# Designing a minibinder for a four helix bundle protein

The starting design was a minibinder of 65 residues and three helices, laid against a four helix bundle protein from Roseisolibacter agri. The structures and binding outcomes we will discuss were all computed rather than measured.

Target: MQPARRPSQPAVSFRDLRVWQEAIKLVVDVRPLCANLRQSRHWDLADQLRRAARSVHANLAEGWGRRTVRDRAKFYTESWSSLQEVETLLIEASTDDCTPAELLQPCIRRVHNTTRLLSAFRRATREKTESAEAEDGTAEDGTASNDEA

Starting binder: MSEDYESEEEFVEDTMAYVSAWAGPDHEEARKLLKKKVEKEKDPERKKILKKMLEKFEKMLAARQ

A model of the two together, with the target as the first chain:
């Protein structure tokens, strides 16, 4: 007994996505920083940083499973917003003299790598959405692209 | 040399991220997009990299049949 032909959405795991792997590593990287922030009595900052870092990878995984590019783009935008939150919380942590650079620098590098990859994700879904709208016909804002002439 | 190596890794990662986000789990759409990127790429070194990526992907798809 063999299974029927697989659906058009094969079981490709989000675990294979480099951007997701980087987002998981971000959680690992922030862990010792959060411990340091708690020792410095920055309880709220540590908790916000931990939750924001978790949200980056969680939204990526959820978006990957969505059927339409529009739904995927929404989750990738939420992931990007969480990554921006991580970045600004890292900047806040850097203003505290008790925050060691050895704990900050890996997090900053991880944010930059994750941002680059996530930007590619968001760019692709935006461009695909725009391409689908153009193919949908006369509803284009197509006169705008020719206004330069 | 090591800068070129790091740039190539980033190029591959960025390309795979873009293609994956575009196609989602639709492997045929990913194949078509990657093929188009090979055709449009002007940099000979990047074109070689894209061709290797496409060949590896097509081999994986054929193995799944």
């Amino acid at each position: 007994m063999q299974p029927a032909r697989r659906p058009s959405q094969p079981a490709v795991s989000f675990r294979d996505l480099r951007v997701w792997q980087e987002a998981i590593k971000l959680v690992v990287d922030v862990r010792p920083l959060c411990a340091n922030l708690r020792q410095s009595r920055h309880w709220d900052l540590a908790d916000q940083l931990r939750r924001a870092a978790r949200s980056v990878h969680a939204n990526l995984a959820e978006g990957w499973g969505r059927r339409t590019v529009r739904d995927r783009a929404k989750f990738y935008t939420e992931s990007w917003s969480s990554l921006q939150e991580v970045e600004t919380l890292l900047i806040e942590a850097s203003t505290d003299d008790c925050t060691p650079a050895e704990l900050l620098q890996p997090c900053i590098r991880r944010v930059h790598n994750t941002t680059r990859l996530l930007s590619a994700f968001r760019r692709a879904t935006r461009e695909k959405t725009e391409s689908a709208e153009a193919e949908d016909g006369t509803a284009e804002d197509g006169t705008a692209s020719n206004d330069e002439a | 040399m090591s800068e070129d190596y790091e740039s190539e890794e980033e190029f591959v990662e960025d390309t795979m991220a873009y293609v994956s986000a575009w196609a989602g789990p639709d492997h045929e759409e990913a194949r078509k997009l990657l093929k188009k990127k090979v055709e449009k790429e002007k940099d000979p070194e990047r074109k070689k990299i894209l061709k290797k990526m496409l060949e590896k992907f097509e081999k994986m798809l054929a193995a799944r049949q």

The binder's first helix made most of the contacts. At one end, its acidic E10, E13 and D14 faced the target's R18 and R116. In the middle, its small A17, S20 and A21 lay against target F121. Further along, its Y18 and W22 covered the target helix around A124 and E127, and on the second helix E29 paired with target K128. Each design was made from, and compared with, the best so far, which I'll call the incumbent.

## E13Q+D26Y

Put simply, E13Q+D26Y was predicted to make the binder stick less tightly. Binder E13 had formed salt bridges with target R18 and R116, which neutral glutamine cannot do, while D26 sat in a loop without lasting target contact. The variant could not be placed reliably, so blaming the lost charge is only an inference. The starting design remained the incumbent.

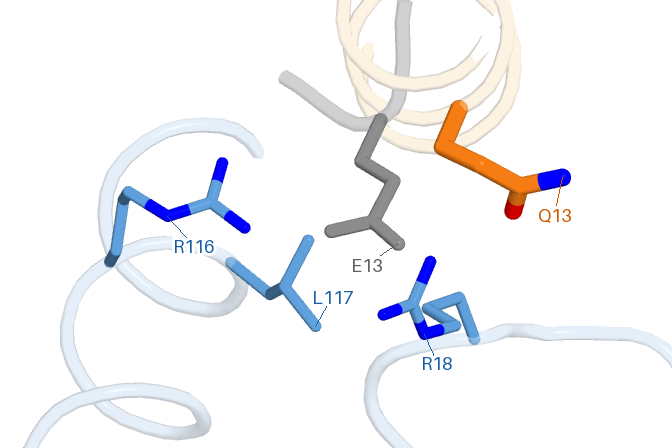
E13Q near target R18, R116 and L117, with the old side chain gray, the new one orange and the target's residues blue. The close-ups each come from a single predicted structure, whose polar contacts are dashed; the text follows the consensus of the predictions, so the two can differ.

## E10D+Y18K+R64Y

All told, the E10D+Y18K+R64Y variant bound more weakly in the prediction. Binder E10 had rested on target R116, and binder R64 had grazed target P10. Binder Y18 had covered target R123, A124 and E127, hydrogen bonding to the last. Lysine might pair with that glutamate but offers no flat ring. No dependable complex emerged to test that idea, and the mutations were dropped.

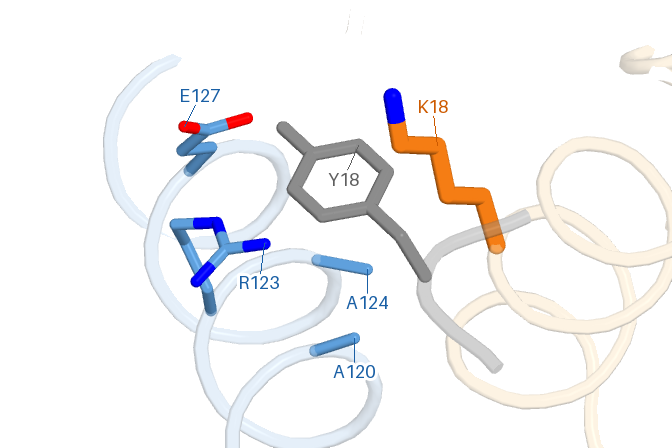
Y18K beside target A120, R123, A124 and E127.

## A17W+A21L

What A17W+A21L produced was much weaker predicted binding. Both binder alanines had sat against target F121. A bigger hydrophobic side chain helps only if there is space to fill, and here the helix probably lay too close already. The model found no convincing arrangement, and the incumbent stayed.

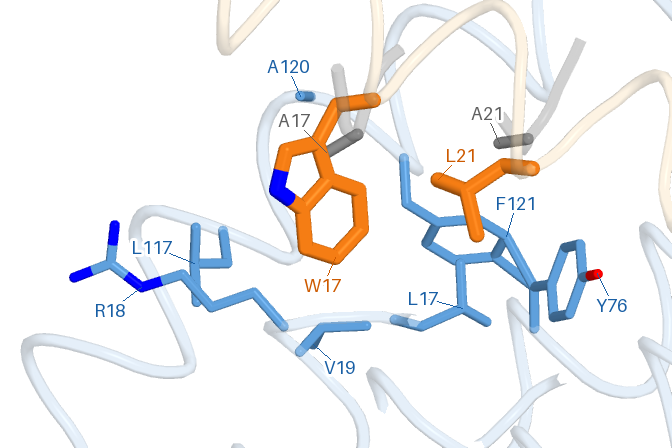
A17W+A21L among target L17, Y76, L117, A120 and F121.

## E13D+D14V

Simply put, E13D+D14V made the modelled binder hold on far more tightly. The shorter binder D13 kept the salt bridge to target R18, though not the one to R116. V14 also gave up a bridge to R116, instead brushing target R116, L117, A120 and R123, and binder A17 gained contact with target L117.

So salt bridges were lost, yet the design improved. Perhaps a small nonpolar side chain suited that partly hydrophobic patch better than a carboxylate, although we cannot separate the two mutations. This became the incumbent.

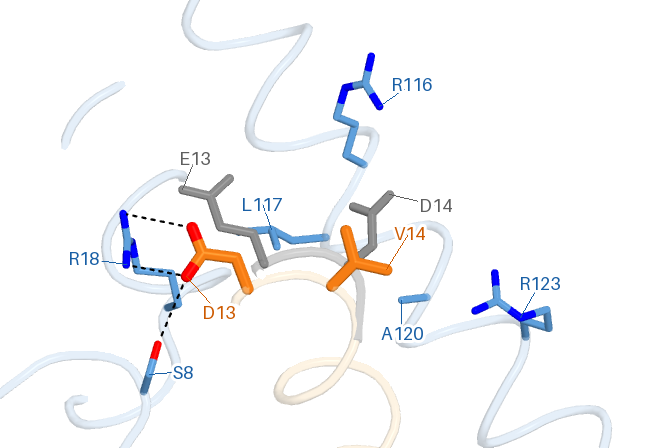
E13D+D14V facing target R18, R116, L117, A120 and R123.

## D13N+Y18P+R64Y

Overall, the D13N+Y18P+R64Y variant was computed to bind far more weakly. The binder shifted, and its N13 met target P7 instead of pairing with R18. Proline, which tends to disrupt helices, kept only target A124 from the tyrosine's contacts. On the third helix, binder position 64 traded a salt bridge with target D16 for contact with V12, and binder E10 lost target R116 as well. The design was discarded.

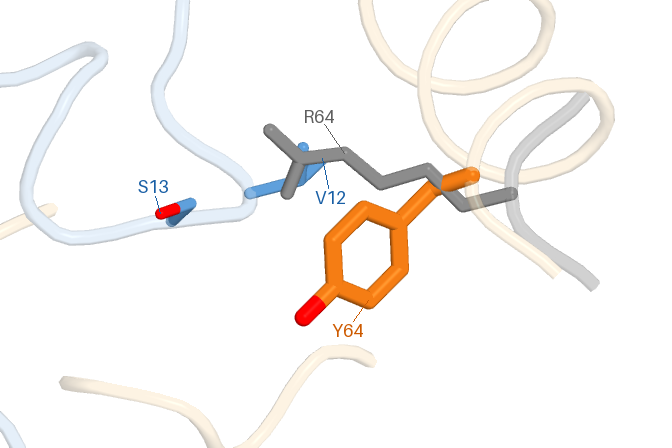
R64Y near target V12 and S13, with the old binder laid onto the new pose.

## V14W+Y18S+W22D

The predicted result of V14W+Y18S+W22D was much looser binding. Binder position 14 gained bulk where valine had fitted lightly, while positions 18 and 22 lost the rings covering target A124 and E127. Aspartate also brought a negative charge toward that glutamate. With no trustworthy structure, any of these could have been responsible, and none was kept.

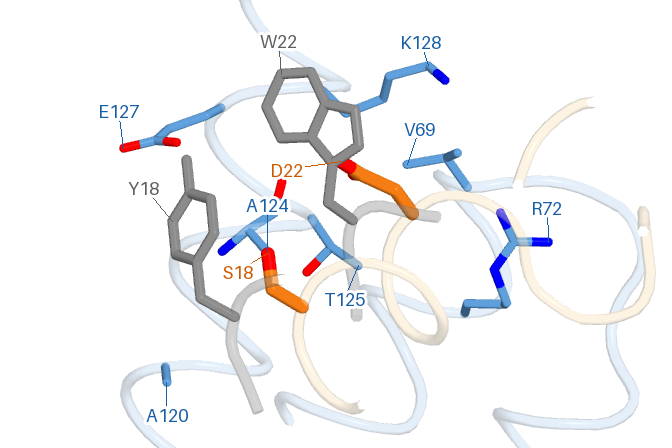
Y18S+W22D opposite target A124, T125, E127 and K128.

## E9Q+D13Y+P25E

In short, E9Q+D13Y+P25E was expected to loosen the binder's grip greatly. Binder E9 had only skimmed target R18, as P25 had target W64, but D13 had held a salt bridge to R18. The variant's position was uncertain, though every design that removed the acid at 13 had now fared worse. The incumbent stood.

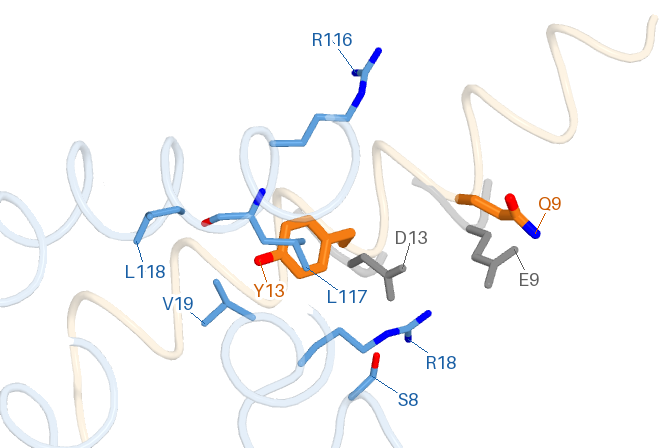
E9Q+D13Y near target R18, R116 and L117, with the variant laid onto the earlier pose.

## A21I+F57Y

Taken together, A21I+F57Y gave a variant predicted to bind much more weakly. Binder F57 had leaned on target P10, and tyrosine added only a hydroxyl. Isoleucine, however, put a branched side chain where binder A21 had met target F121. Crowding there seems the likelier cause, but no reliable placement confirmed it. Neither mutation was carried forward.

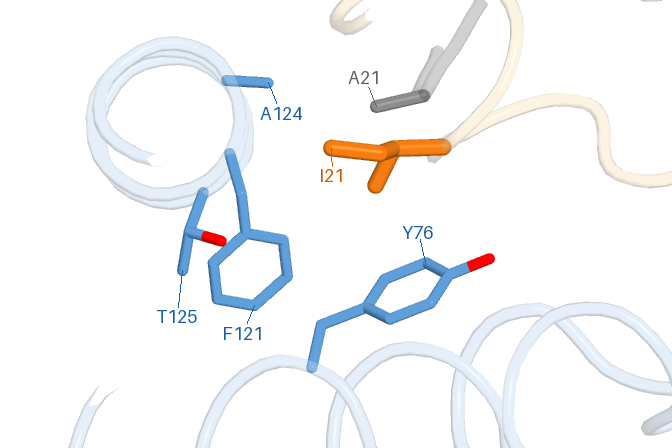
A21I beside target Y76, F121, A124 and T125.

## E10Q+A17L

What came of E10Q+A17L was a steep fall in predicted binding. Glutamine removed the charge that let binder E10 pair with target R116, and leucine enlarged binder A17, which had nestled against target L117 and F121. Either change might explain why the model could not settle on a complex. The incumbent held.

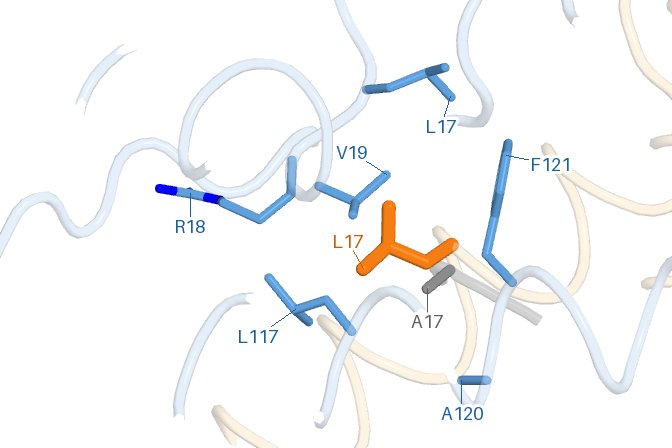
A17L among target L17, L117, A120 and F121.

## F57M+L61E

Put plainly, F57M+L61E made the binder far less sticky toward the target in the model. Binder F57 and L61, both on the third helix, had touched target P10. The binder moved, and neither replacement kept a consistent contact. Proline's ring suits hydrophobic neighbours, so this small patch may have helped position the binder. The design was set aside.

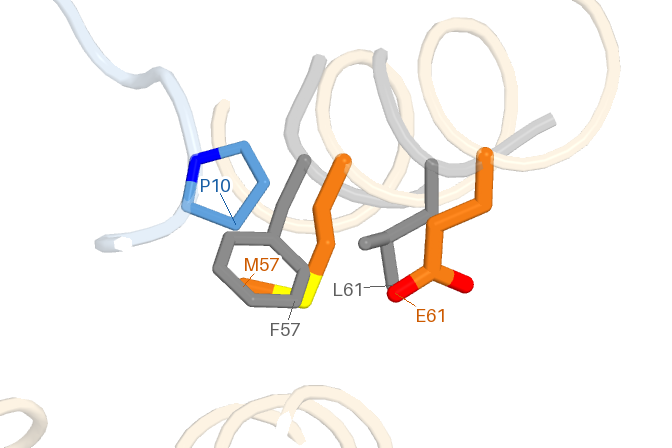
F57M+L61E near target P10, with the old binder laid onto the new pose.

## G24A+L61T

All told, the G24A+L61T variant had far weaker computed binding, and its placement was unclear. Binder G24 lay in the loop after the first helix, just reaching target W64 and R72. Glycine permits turns that even alanine can strain, while threonine offered less hydrophobic surface than binder L61 had given target P10. Both mutations were dropped.

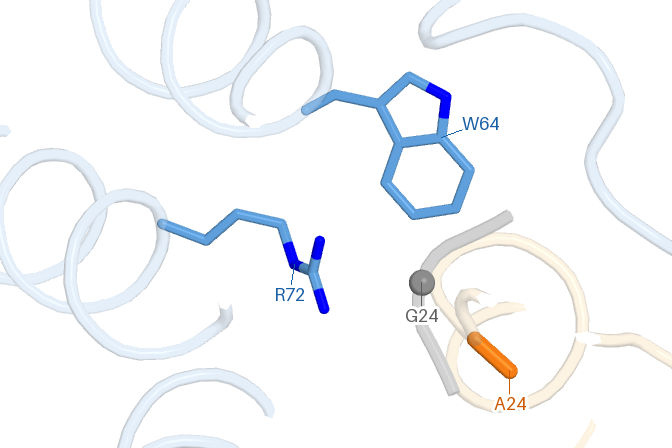
G24A near target W64 and R72, with the variant laid onto the earlier pose.

## A17M+G24W

For the target, A17M+G24W meant much weaker predicted binding. Both mutations enlarged small binder residues, one facing target L117 and F121, the other W64 and R72. No credible complex resulted. Even flexible methionine had now joined tryptophan and leucine in losing designs at position 17, which suggested limited room. The incumbent stayed.

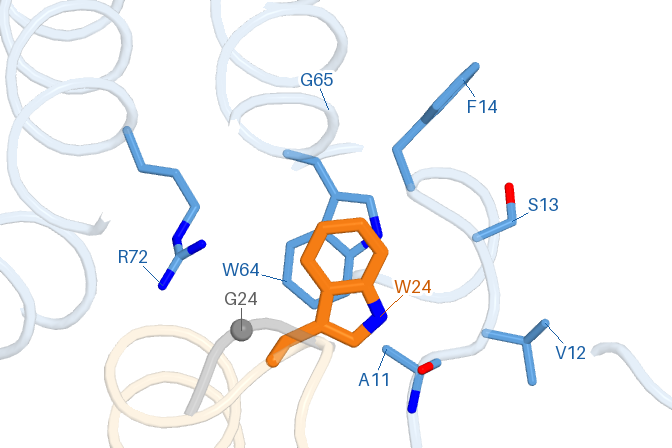
G24W near target F14, W64, G65 and R72, with the variant laid onto the earlier pose.

## Y18F+P25I

Put simply, Y18F+P25I was predicted to make the binder cling far less tightly. Phenylalanine preserved the ring of binder Y18 but lacked the hydroxyl for bonding to target E127. Isoleucine removed the loop's rigid proline beside target W64. The binding mode was unresolved, so we cannot say which loss mattered, and the design was not kept.

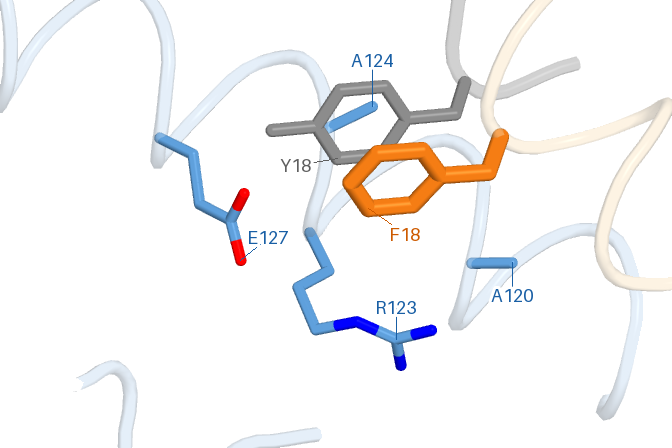
Y18F against target A120, R123, A124 and E127.

## S20Q+W22Y+F57Y

Altogether, the S20Q+W22Y+F57Y variant bound more strongly in the prediction. Binder S20 had only grazed the target, whereas the longer Q20 lay against target A11 and L17 and hydrogen bonded to the backbone of Q9. Binder Y22 preserved tryptophan's contacts with target A124, E127 and K128. Binder Y57 added target Q9 to P10, although binder A17 lost target L117.

Extra reach toward the target's N-terminal stretch plausibly helped. Notice that F57Y had also appeared in a losing design, which strengthens our suspicion of its partner there, A21I. This became the incumbent.

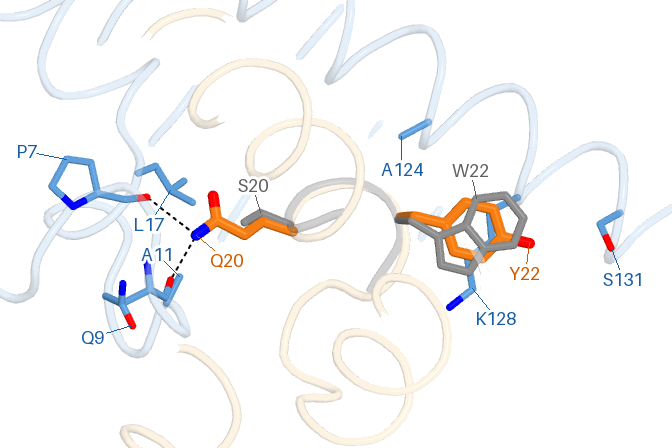
S20Q+W22Y with target Q9, A11, L17, A124 and K128.

## Y22D+G24Y+M60T

What Y22D+G24Y+M60T produced was far weaker modelled binding. The binder gave up its ring over target A124, E127 and K128, its loop glycine near W64 and R72, and a methionine that had touched Q9 and P10. It could not be positioned with confidence. The first two changes echoed earlier losses, and the incumbent remained.

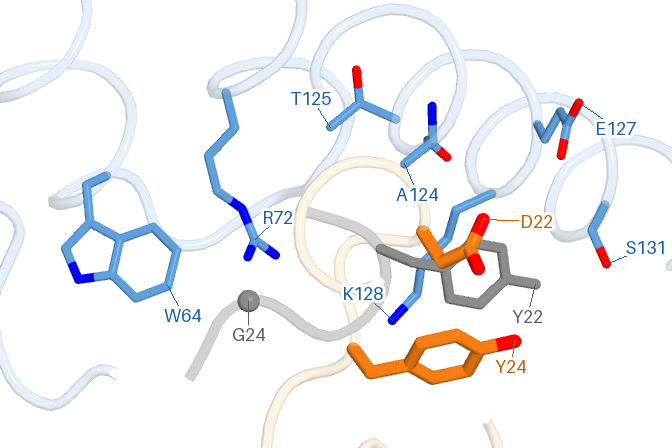
Y22D+G24Y near target W64, R72, E127 and K128, with the variant laid onto the earlier pose.

## A21G+M60L

In short, A21G+M60L was predicted to make the binder stick more tightly. Binder A21 had touched target F121; as the binder shifted, G21 made a backbone hydrogen bond to target T125 instead. Binder P25 settled onto target W64 and R72, and binder A17 traded target F121 for L117. Binder L60 no longer touched the target steadily, and Q20 lost its hydrogen bond.

Glycine usually destabilizes a helix, but here it may have allowed a closer approach, consistent with the losses seen with leucine and isoleucine. M60L could also have contributed. This design took over as incumbent.

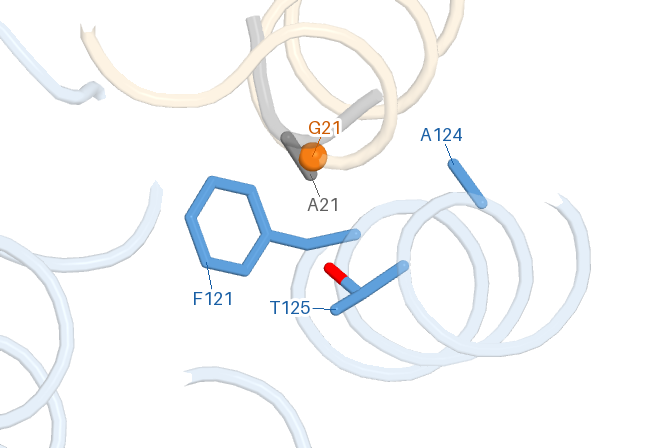
A21G beside target F121, A124 and T125.

## G24D+P25V

On the whole, the G24D+P25V variant was expected to bind much more weakly. Binder D24 did gain a salt bridge with target R72, but the binder moved, and V25 met target P7 and V12 rather than proline's partners, W64 and R72. Binder R64 also lost its hold on target A11. The new bridge apparently could not repay the altered loop, and the incumbent stood.

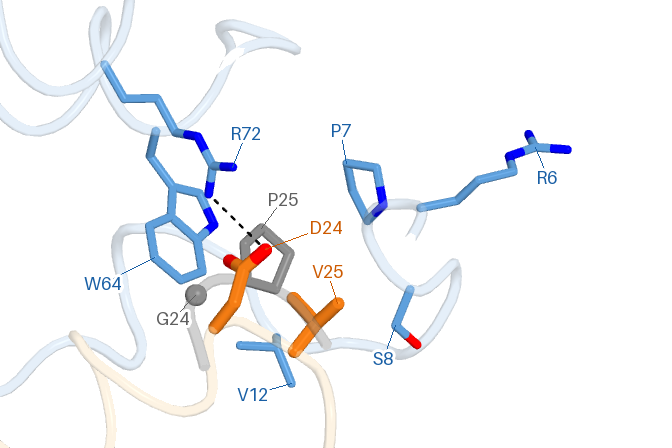
G24D+P25V with target P7, V12, W64 and R72.

## Y22W+E55K

The outcome of Y22W+E55K was essentially unaltered predicted binding. Like tyrosine, binder W22 covered target A124, E127 and K128, and it added a backbone hydrogen bond to K128, while minor contacts elsewhere slipped. Binder position 55 made no lasting contact with either charge. Both rings seemed acceptable at 22, and the incumbent was retained.

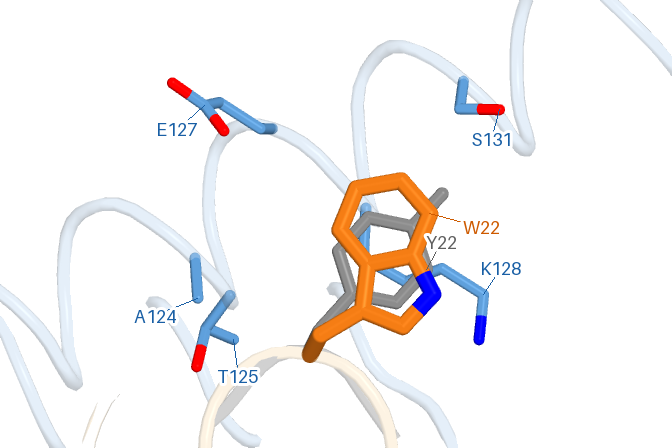
Y22W against target A124, E127, K128 and S131.

## A23Q+G24F+R64K

Put simply, A23Q+G24F+R64K made the modelled binder stick far less tightly. Binder Q23 gained hydrogen bonds to target W64, R72 and K128, but the binder shifted. Its P25 left target W64 and R72, F24 merely brushed target K128, and E29 lost its salt bridge there. Binder K64, despite keeping the charge, lost arginine's links to target A11 and D16. The mutations were not adopted.

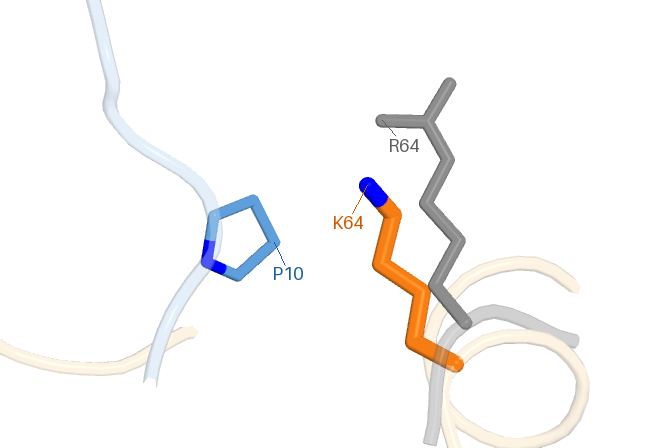
R64K near target P10, with the old binder laid onto the new pose.

## The final design and what the target wants

The best design carried E13D+D14V+S20Q+A21G+W22Y+F57Y+M60L. It had a confidently modelled interface and was predicted to bind far better than the start.

Final binder: MSEDYESEEEFVDVTMAYVQGYAGPDHEEARKLLKKKVEKEKDPERKKILKKMLEKYEKLLAARQ

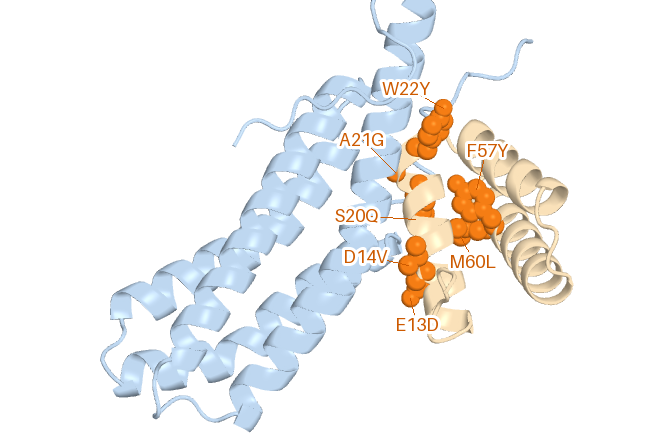
The whole final complex, with the target pale blue, the binder pale orange and the side chains that differ from the start as orange spheres.

Because mutations always came in groups, the lessons for single positions remain inferences. The predictions favored a close-fitting first helix, with acids at binder 10 and 13 for target R116 and R18, and a compact nonpolar valine at 14. They favored very small residues in the middle, alanine at 17 and glycine at 21, with glutamine at 20 reaching target L17. Over target A124, E127 and K128, they favored tyrosine at binder 18 and either tyrosine or tryptophan at 22.

Around that helix, the preferred designs kept binder G24 and P25 beside target W64 and R72, and E29 paired with target K128. On the third helix, they had an aromatic ring at 57, leucine at 61, and arginine at 64 engaging target A11 and D16.

The predictions argued against adding bulk at binder 17 or 21, neutralizing the acids at 10 or 13, removing the rings at 18 or 22, and replacing the loop's glycine or proline, even when the change offered a new salt bridge.